A Nanobody on a SpoVG Family Protein: Reading an Interface One Substitution at a Time

Let's begin with the surface. The target is a bacterial SpoVG family protein, and the sequence here may be one domain of it. The binder, a nanobody, covers a helical stretch and part of a nearby strand region. That surface is mixed: small alanines and threonines, a few larger hydrophobic side chains, and many charged glutamates and arginines. A good partner has to satisfy both characters at once.

Everything that follows, structures and outcomes alike, is computed; nothing here has been measured in a laboratory, and whether any of these designs really binds is unknown.

Target sequence: MNITEVHVRMNARGKLRAFASITIDGWFVVRGLKVIEKVTGDLFVAMPTRDDNGRDICHPVHQQGRAYLTERVLAAYETTARGARDRDRQPTEGAQPQADA
Starting binder sequence: EVQLAESGGGLVEPGGSLRLSCAASGRTSTILSMGWGRQAPGKQRELVATIYFSGVILYVDSVKGRFTISRDNAKNTVYLQMNSLKPEDTAVYYCNARGIDGRGVAKSSWGQGTQVTVSS

Predicted structure:
Amino acid sequence: MNITEVHVRMNARGKLRAFASITIDGWFVVRGLKVIEKVTGDLFVAMPTRDDNGRDICHPVHQQGRAYLTERVLAAYETTARGARDRDRQPTEGAQPQADA
Amino acid sequence: EVQLAESGGGLVEPGGSLRLSCAASGRTSTILSMGWGRQAPGKQRELVATIYFSGVILYVDSVKGRFTISRDNAKNTVYLQMNSLKPEDTAVYYCNARGIDGRGVAKSSWGQGTQVTVSS
Repeated sequence: MNITEVHVRMNARGKLRAFASITIDGWFVVRGLKVIEKVTGDLFVAMPTRDDNGRDICHPVHQQGRAYLTERVLAAYETTARGARDRDRQPTEGAQPQADA
Repeated sequence: EVQLAESGGGLVEPGGSLRLSCAASGRTSTILSMGWGRQAPGKQRELVATIYFSGVILYVDSVKGRFTISRDNAKNTVYLQMNSLKPEDTAVYYCNARGIDGRGVAKSSWGQGTQVTVSS
């Protein structure tokens, strides 16, 4: 099983940092994943859940699969978060000399 | 738990190069990414370079084009090749690993650090 695409949509408020979707083998899309920041600052990738009871609609069945999915989603999240931070964090005078050159 | 051992720091003149290495041991099968942070005196630690086992690599802008992170085939050792070093690169450099715990939380571990000093 290969995750062939990961799409991340940043969320600016609270501990819910982003939503994500994954494409498996170019064939199957899972939407509704969430990147959640714990009170410790550590990150957790939550699976999509049912509206009526909060149970996971789908989930990895073993540790290796969970690690793989988590790694792929977090890598995409960090890439996206860095891009968003750079756009929002336009430096004031003197913060980035390369912008003057 | 994951233990991290850094090496390769030292004193170098501006424009010089250093290569840092970090070996991970312990519960390494849960590692999602490895990387390097640095802390200069009076500043907070900042992540400098990260390599995910998927192959994604991230750098902070101040080191892009000068620093290269890589991983050997064993996947438990990462390197930071630092070229064109500047005095502002002076800091303690810490190895970082992010690993998934039993609850699925991606937790960071840090090494004890290695000093890099860039001065004439």

Residues are numbered sequentially along each chain, so the nanobody numbers are not those of a standard antibody scheme.

In the starting model, the binder's CDR1 places L32 on the target's A67, T70 and E71. In CDR2, Y52 covers E71, L74 and A75, V56 sits on A75, and L58 on E78. F53 and S54 both hydrogen-bond to E71 through their backbones, and S54 adds a bond from its side chain. In CDR3, I100 rests on R66, A67 and T70, V105 meets K38 and D42, and A106 makes a backbone-to-backbone hydrogen bond with L43. Two salt bridges complete the picture: binder R98 with target E78, and binder D61 with target R82.

Each variant below changes the running best, which at the outset is the starting design.

1. The first variant carries S54->A in CDR2. S54 hydrogen-bonds to target E71 twice over, through its backbone and through its side chain. The substitution is predicted to impair binding strongly, so S54 stays. The model settles on no reliable arrangement, leaving no new contacts to read. A likely reason is that alanine has no polar group with which to replace the side-chain bond to E71.

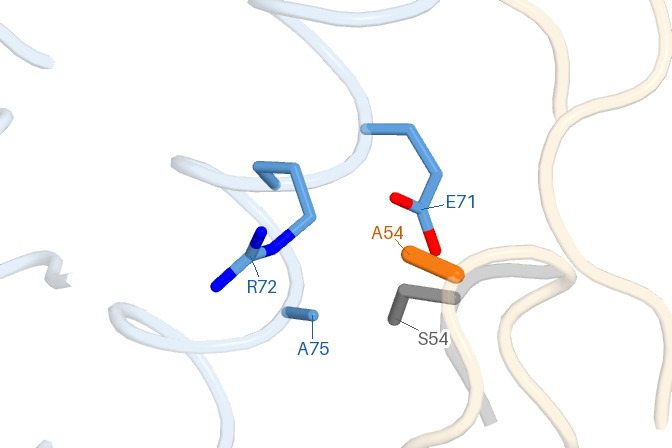
Close-up of S54->A laid onto the earlier design's pose, with the old side chain gray, the new one orange, and target residues E71, R72 and A75 blue. These views use one predicted model apiece and draw its polar contacts as dashes; some don't hold up in repeat predictions, and the text doesn't count them.

2. Next comes G104->E in CDR3. G104 makes only slight contact with target L43, F44 and R66. Binding is predicted to be strongly impaired, and the running best is unchanged. Again the modelled pose is too uncertain to show what E104 touches. A glutamate might have been expected to welcome R66, so charge alone does not explain the result; perhaps a bulky, charged side chain is poorly suited to a spot beside L43 and F44.

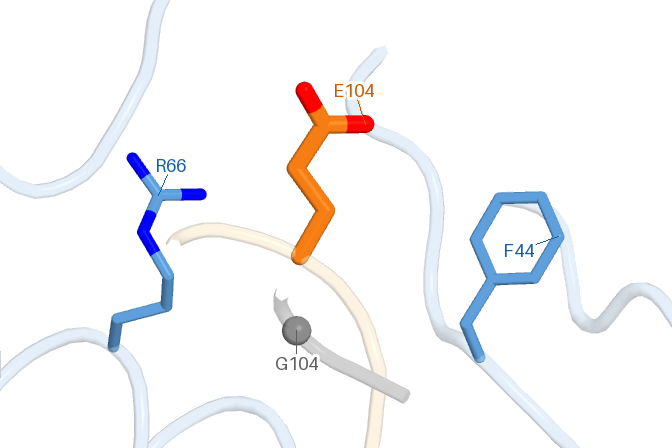
Close-up of G104->E, with target residues F44 and R66 shown.

3. Now Y52->F, in CDR2. Y52 lies against target E71, L74 and A75, and this substitution removes only the hydroxyl from its ring. It is predicted to improve binding, so F52 joins the running best. F52 keeps all three contacts and adds E78; elsewhere, V105 now reaches F44, and binder K64 no longer sits close to the like-charged R82. The less polar ring probably suits L74 and A75 better.

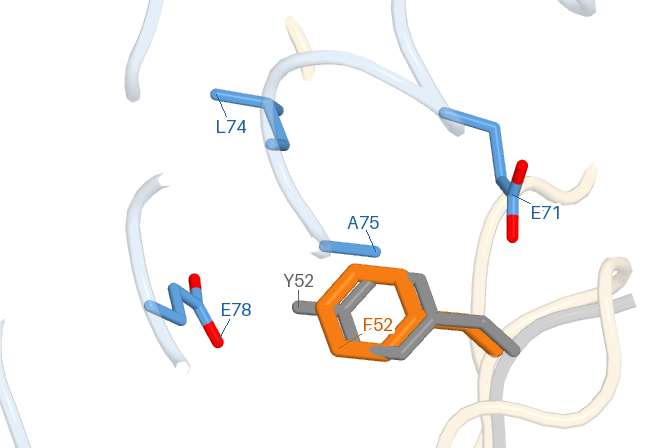
Close-up of Y52->F, with target residues E71, L74, A75 and E78 shown.

4. In CDR3, the variant is I100->W. I100 covers target R66, A67 and T70 with a mid-sized, greasy side chain. The prediction is that tryptophan strongly impairs binding, and I100 remains. No dependable pose emerges, so its contacts can't be described. Tryptophan is hydrophobic too, which makes size the more plausible problem at this position.

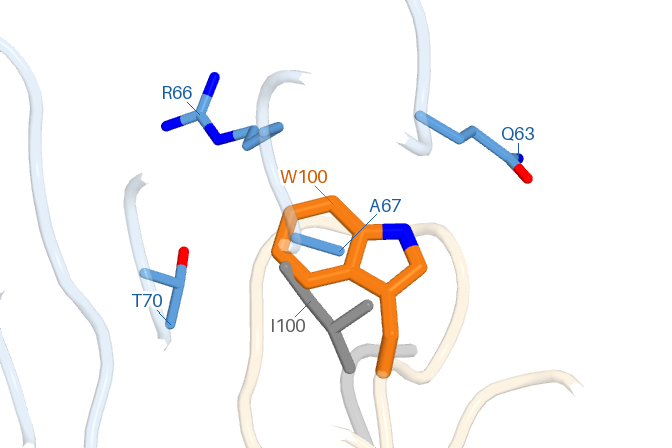
Close-up of I100->W, with target residues Q63, R66, A67 and T70 shown.

5. We move to CDR1 and L32->R. L32 rests on target A67, T70 and E71. The substitution brings a positive charge within possible reach of E71, but it is predicted to impair binding strongly, and L32 is kept. The model gives no trustworthy placement for R32. Possibly the cost of putting a long, charged side chain where a hydrophobic one had covered A67 outweighs any attraction to E71.

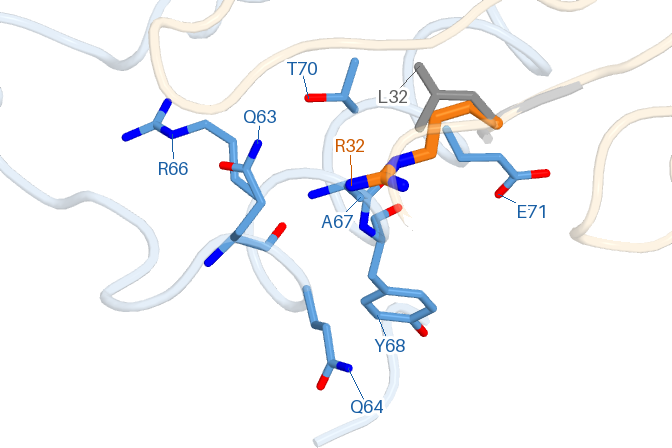
Close-up of L32->R laid onto the earlier design's pose, with target residues Q63, Q64, R66, A67, Y68, T70 and E71 shown.

6. Back in CDR2, the substitution is V56->W. V56 has a single listed neighbor on the target, A75. Strongly impaired binding is the prediction here, and V56 stays in the running best. With the pose unresolved, there are no contacts to compare. The likeliest explanation is bulk: tryptophan is far larger than valine, and the space near A75 may not accommodate it.

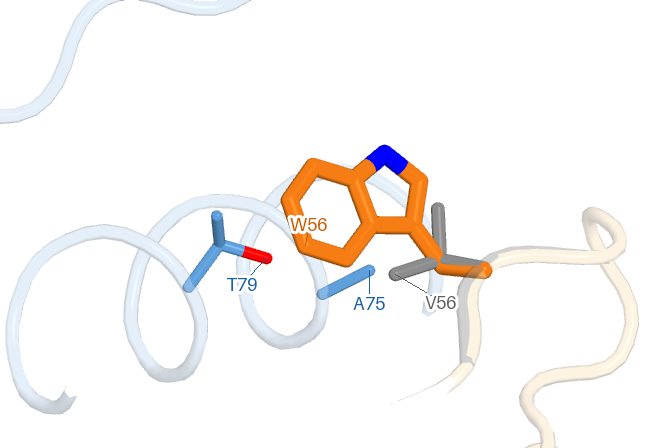
Close-up of V56->W laid onto the earlier design's pose, with target residues A75 and T79 shown.

7. L58->G, also in CDR2, takes away a whole side chain. In the running best, L58 covers target E78 and T79. The variant is predicted to impair binding strongly, so L58 is retained. This time the contacts are readable: G58 only grazes R82, while F53 loses its packing on E71 and V105 its contact with F44. Glycine has no side chain to supply the hydrophobic cover that leucine gave.

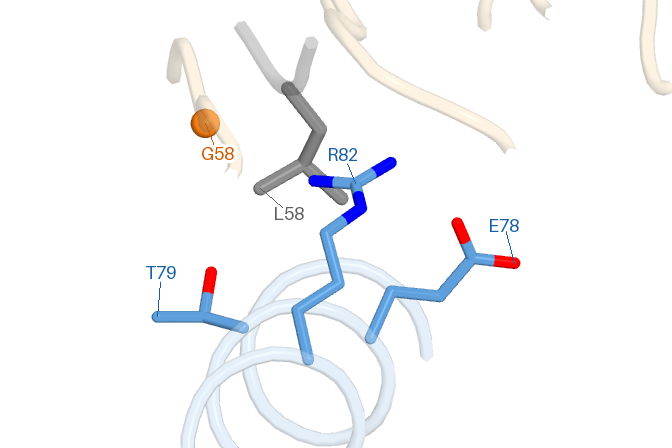
Close-up of L58->G, with target residues E78, T79 and R82 shown.

8. The neighboring loop position gives F53->W. F53 both hydrogen-bonds to target E71 through its backbone and lies against the same residue. Predicted binding is about unchanged, and the running best keeps F53. W53 still covers E71, though the backbone bond is no longer seen, and V105 loses its contact with D42. One large aromatic ring replaces another, which may be why so little changes overall.

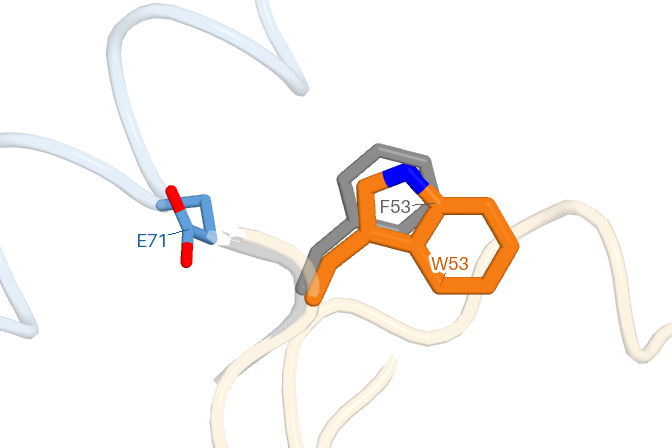
Close-up of F53->W, with target residue E71 shown.

9. In CDR3 we find G102->T. G102 makes only a faint contact with target Q63. The substitution is predicted to leave binding much as it was, so G102 stays. T102 touches Q63 just as lightly, and V105 loses its contact with F44. A position this marginal probably has little influence, at least for a side chain as small as threonine.

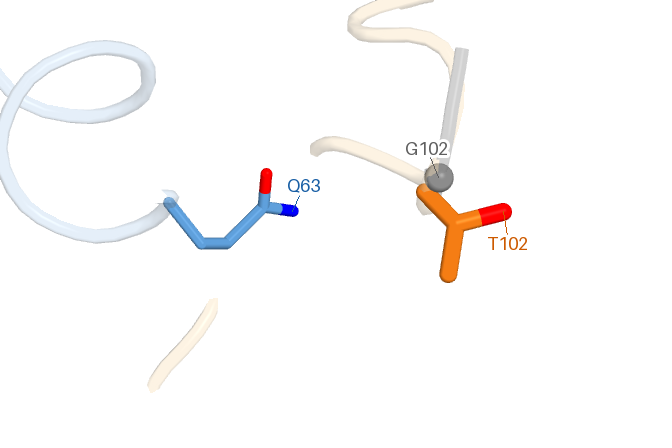
Close-up of G102->T, with target residue Q63 shown.

10. S54 returns, now as S54->D. The serine still makes its backbone and side-chain hydrogen bonds to target E71. Aspartate is predicted to impair binding strongly, and the serine is kept. The modelled pose is not reliable enough to yield contacts. Here the probable reason is charge: a negative side chain would face the negative E71.

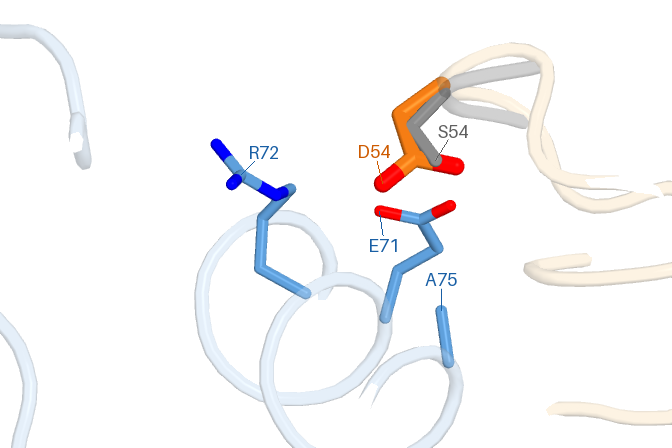
Close-up of S54->D laid onto the earlier design's pose, with target residues E71, R72 and A75 shown.

11. CDR1 comes up again with L32->V. L32 covers target A67, T70 and E71, and valine is a slightly smaller hydrophobic side chain. The variant is predicted to improve binding, and V32 enters the running best beside F52. V32 holds the same three contacts, while T30 and I100 both gain contact with Q63. Valine's smaller size may let those neighbors settle closer, though the contacts can't prove it.

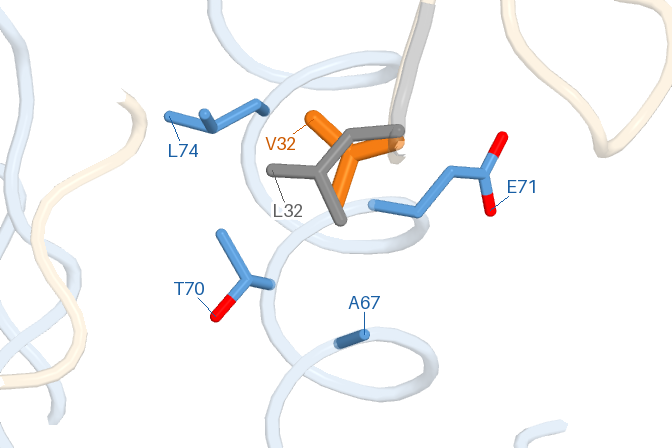
Close-up of L32->V, with target residues A67, T70, E71 and L74 shown.

12. This variant pairs S29->L in CDR1 with V56->Y in CDR2. S29 barely meets target Q64, and V56 sits on A75. Together they are predicted to impair binding strongly, so neither is carried forward. There is no confident arrangement to inspect. The pair can't be separated, but tyrosine, like the tryptophan tried earlier at 56, is much bulkier than valine, so crowding near A75 is a reasonable suspicion.

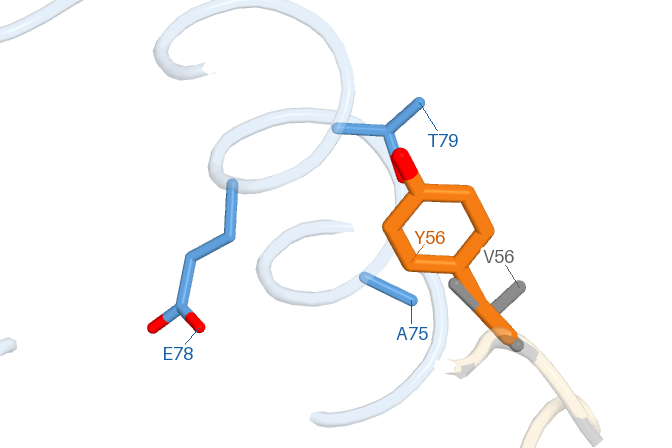
Close-up of V56->Y laid onto the earlier design's pose, with target residues A75, E78 and T79 shown.

13. In CDR3, the substitution is A106->N. A106 joins target L43 through a backbone-to-backbone hydrogen bond. Binding is predicted to be strongly impaired, and A106 stays. The pose is too uncertain to say whether that bond survives. Asparagine is larger and more polar than alanine, and either property could be unwelcome here.

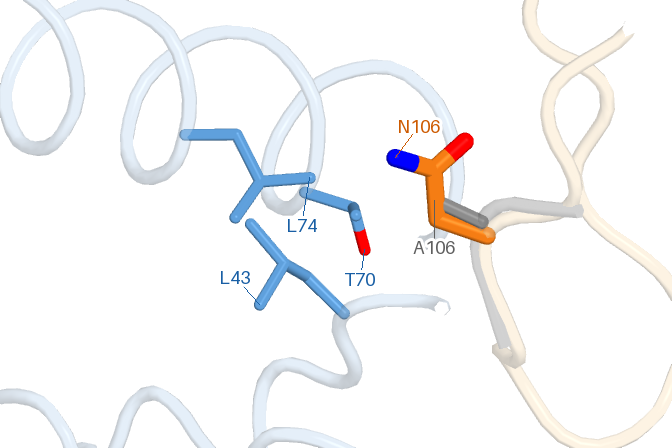
Close-up of A106->N, with target residues L43, T70 and L74 shown.

14. Two substitutions arrive together: T30->L in CDR1 and I100->L in CDR3. T30 touches target Q63, and I100 covers Q63, R66, A67 and T70. The pair is predicted to improve binding, and both leucines join the running best. L30 now covers Q63 and Q64, while L100 keeps R66, A67 and T70 but gives up Q63. Added hydrophobic cover from L30 may help, but the credit can't be divided between the two.

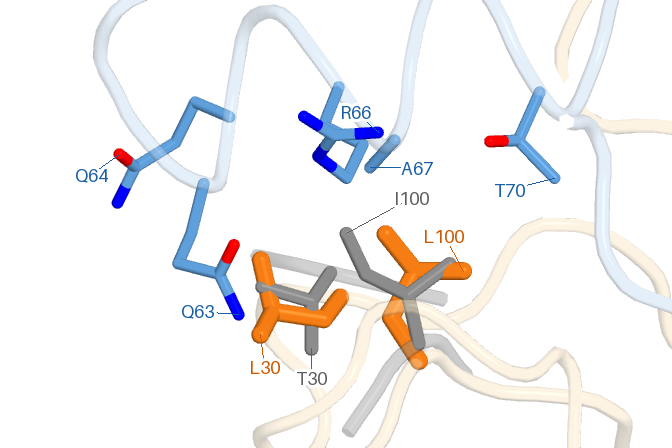
Close-up of I100->L and T30->L, with target residues Q63, Q64, R66, A67 and T70 shown.

15. Another pair follows: Y59->P in CDR2 and A106->N in CDR3. Y59 only brushes target R82, while A106 holds its backbone bond to L43. The prediction is strongly impaired binding, and the running best keeps both original residues. P59 makes a backbone hydrogen bond to R82 and lies against it; N106 retains the L43 bond and also meets L74. Elsewhere, V32 loses A67, R98 loses its salt bridge with E78, and S108 loses a backbone hydrogen bond to D42. A106->N was harmful alone in an earlier prediction, so it may contribute here; the share of Y59->P is unknown.

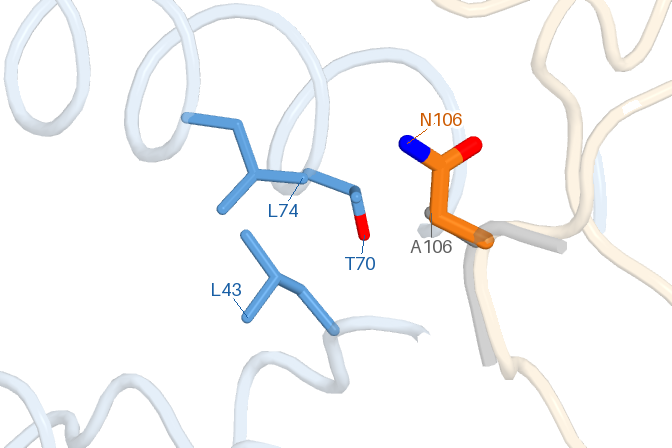
Close-up of A106->N, with target residues L43, T70 and L74 shown.

16. Finally, S54->N. The serine's backbone and side-chain hydrogen bonds to target E71 are both still in place. Asparagine is predicted to impair binding strongly, and S54 remains. No dependable contacts can be read from the model. Asparagine is neutral and able to hydrogen-bond, so lost polarity or added charge can't be the reason; its larger size is the likelier one.

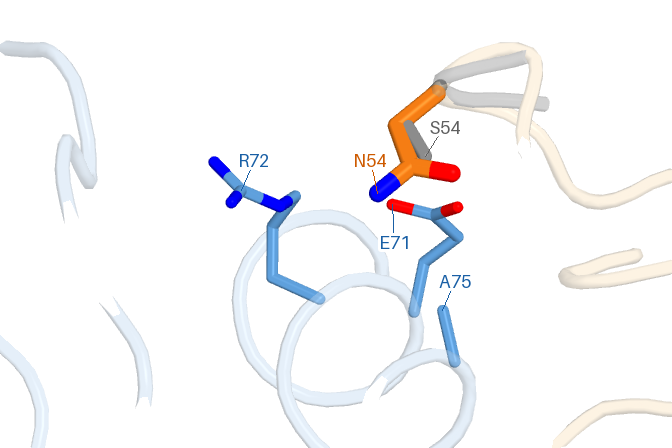
Close-up of S54->N laid onto the earlier design's pose, with target residues E71, R72 and A75 shown.

The overall best is therefore the design carrying Y52->F, L32->V, T30->L and I100->L, and it is predicted to improve binding strongly over the starting design.

Final binder sequence: EVQLAESGGGLVEPGGSLRLSCAASGRTSLIVSMGWGRQAPGKQRELVATIFFSGVILYVDSVKGRFTISRDNAKNTVYLQMNSLKPEDTAVYYCNARGLDGRGVAKSSWGQGTQVTVSS

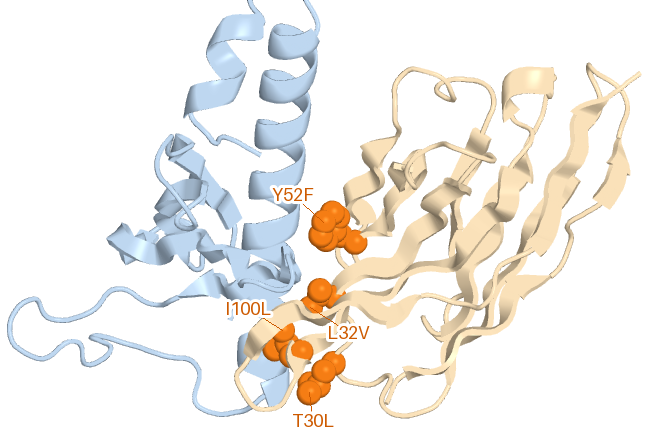
The whole final complex, with the target pale blue, the binder pale orange, and the side chains that differ from the start as orange spheres.

So what does this target want from a binder? Along its helical surface, the predictions favor modest hydrophobic side chains. Position 32 favors valine over leucine and tolerates arginine poorly. Position 52 favors phenylalanine over tyrosine, against E71, L74, A75 and E78. Position 58 needs a real side chain, with leucine covering E78 and T79. Position 100 accepts isoleucine or leucine but not tryptophan. Leucine at 30 looks favorable, although it was only seen together with the leucine at 100.

Other positions reward restraint. At 54, the predictions favor serine: small, uncharged and able to hydrogen-bond to E71. Alanine, aspartate and asparagine each lack part of that combination. Position 56 favors valine; tryptophan is predicted to do harm, and tyrosine was tested only alongside another substitution. Glycine at 104 and alanine at 106 are best left small, the latter beside its backbone bond to L43. Positions 53 and 102 are more forgiving toward the single substitution tried at each.

Some contacts remain untested. In the final model, R98 still pairs with E78 and V105 covers K38, D42 and F44, but neither was substituted, so keeping them is sensible rather than demonstrated. D61 now sits close to the like-charged D86, without its earlier salt bridge to R82, and its effect is an open question. In short, the predictions favor matching the helix with snug hydrophobic cover, preserving the polar link to E71, and avoiding bulk or charge where a small residue already fits.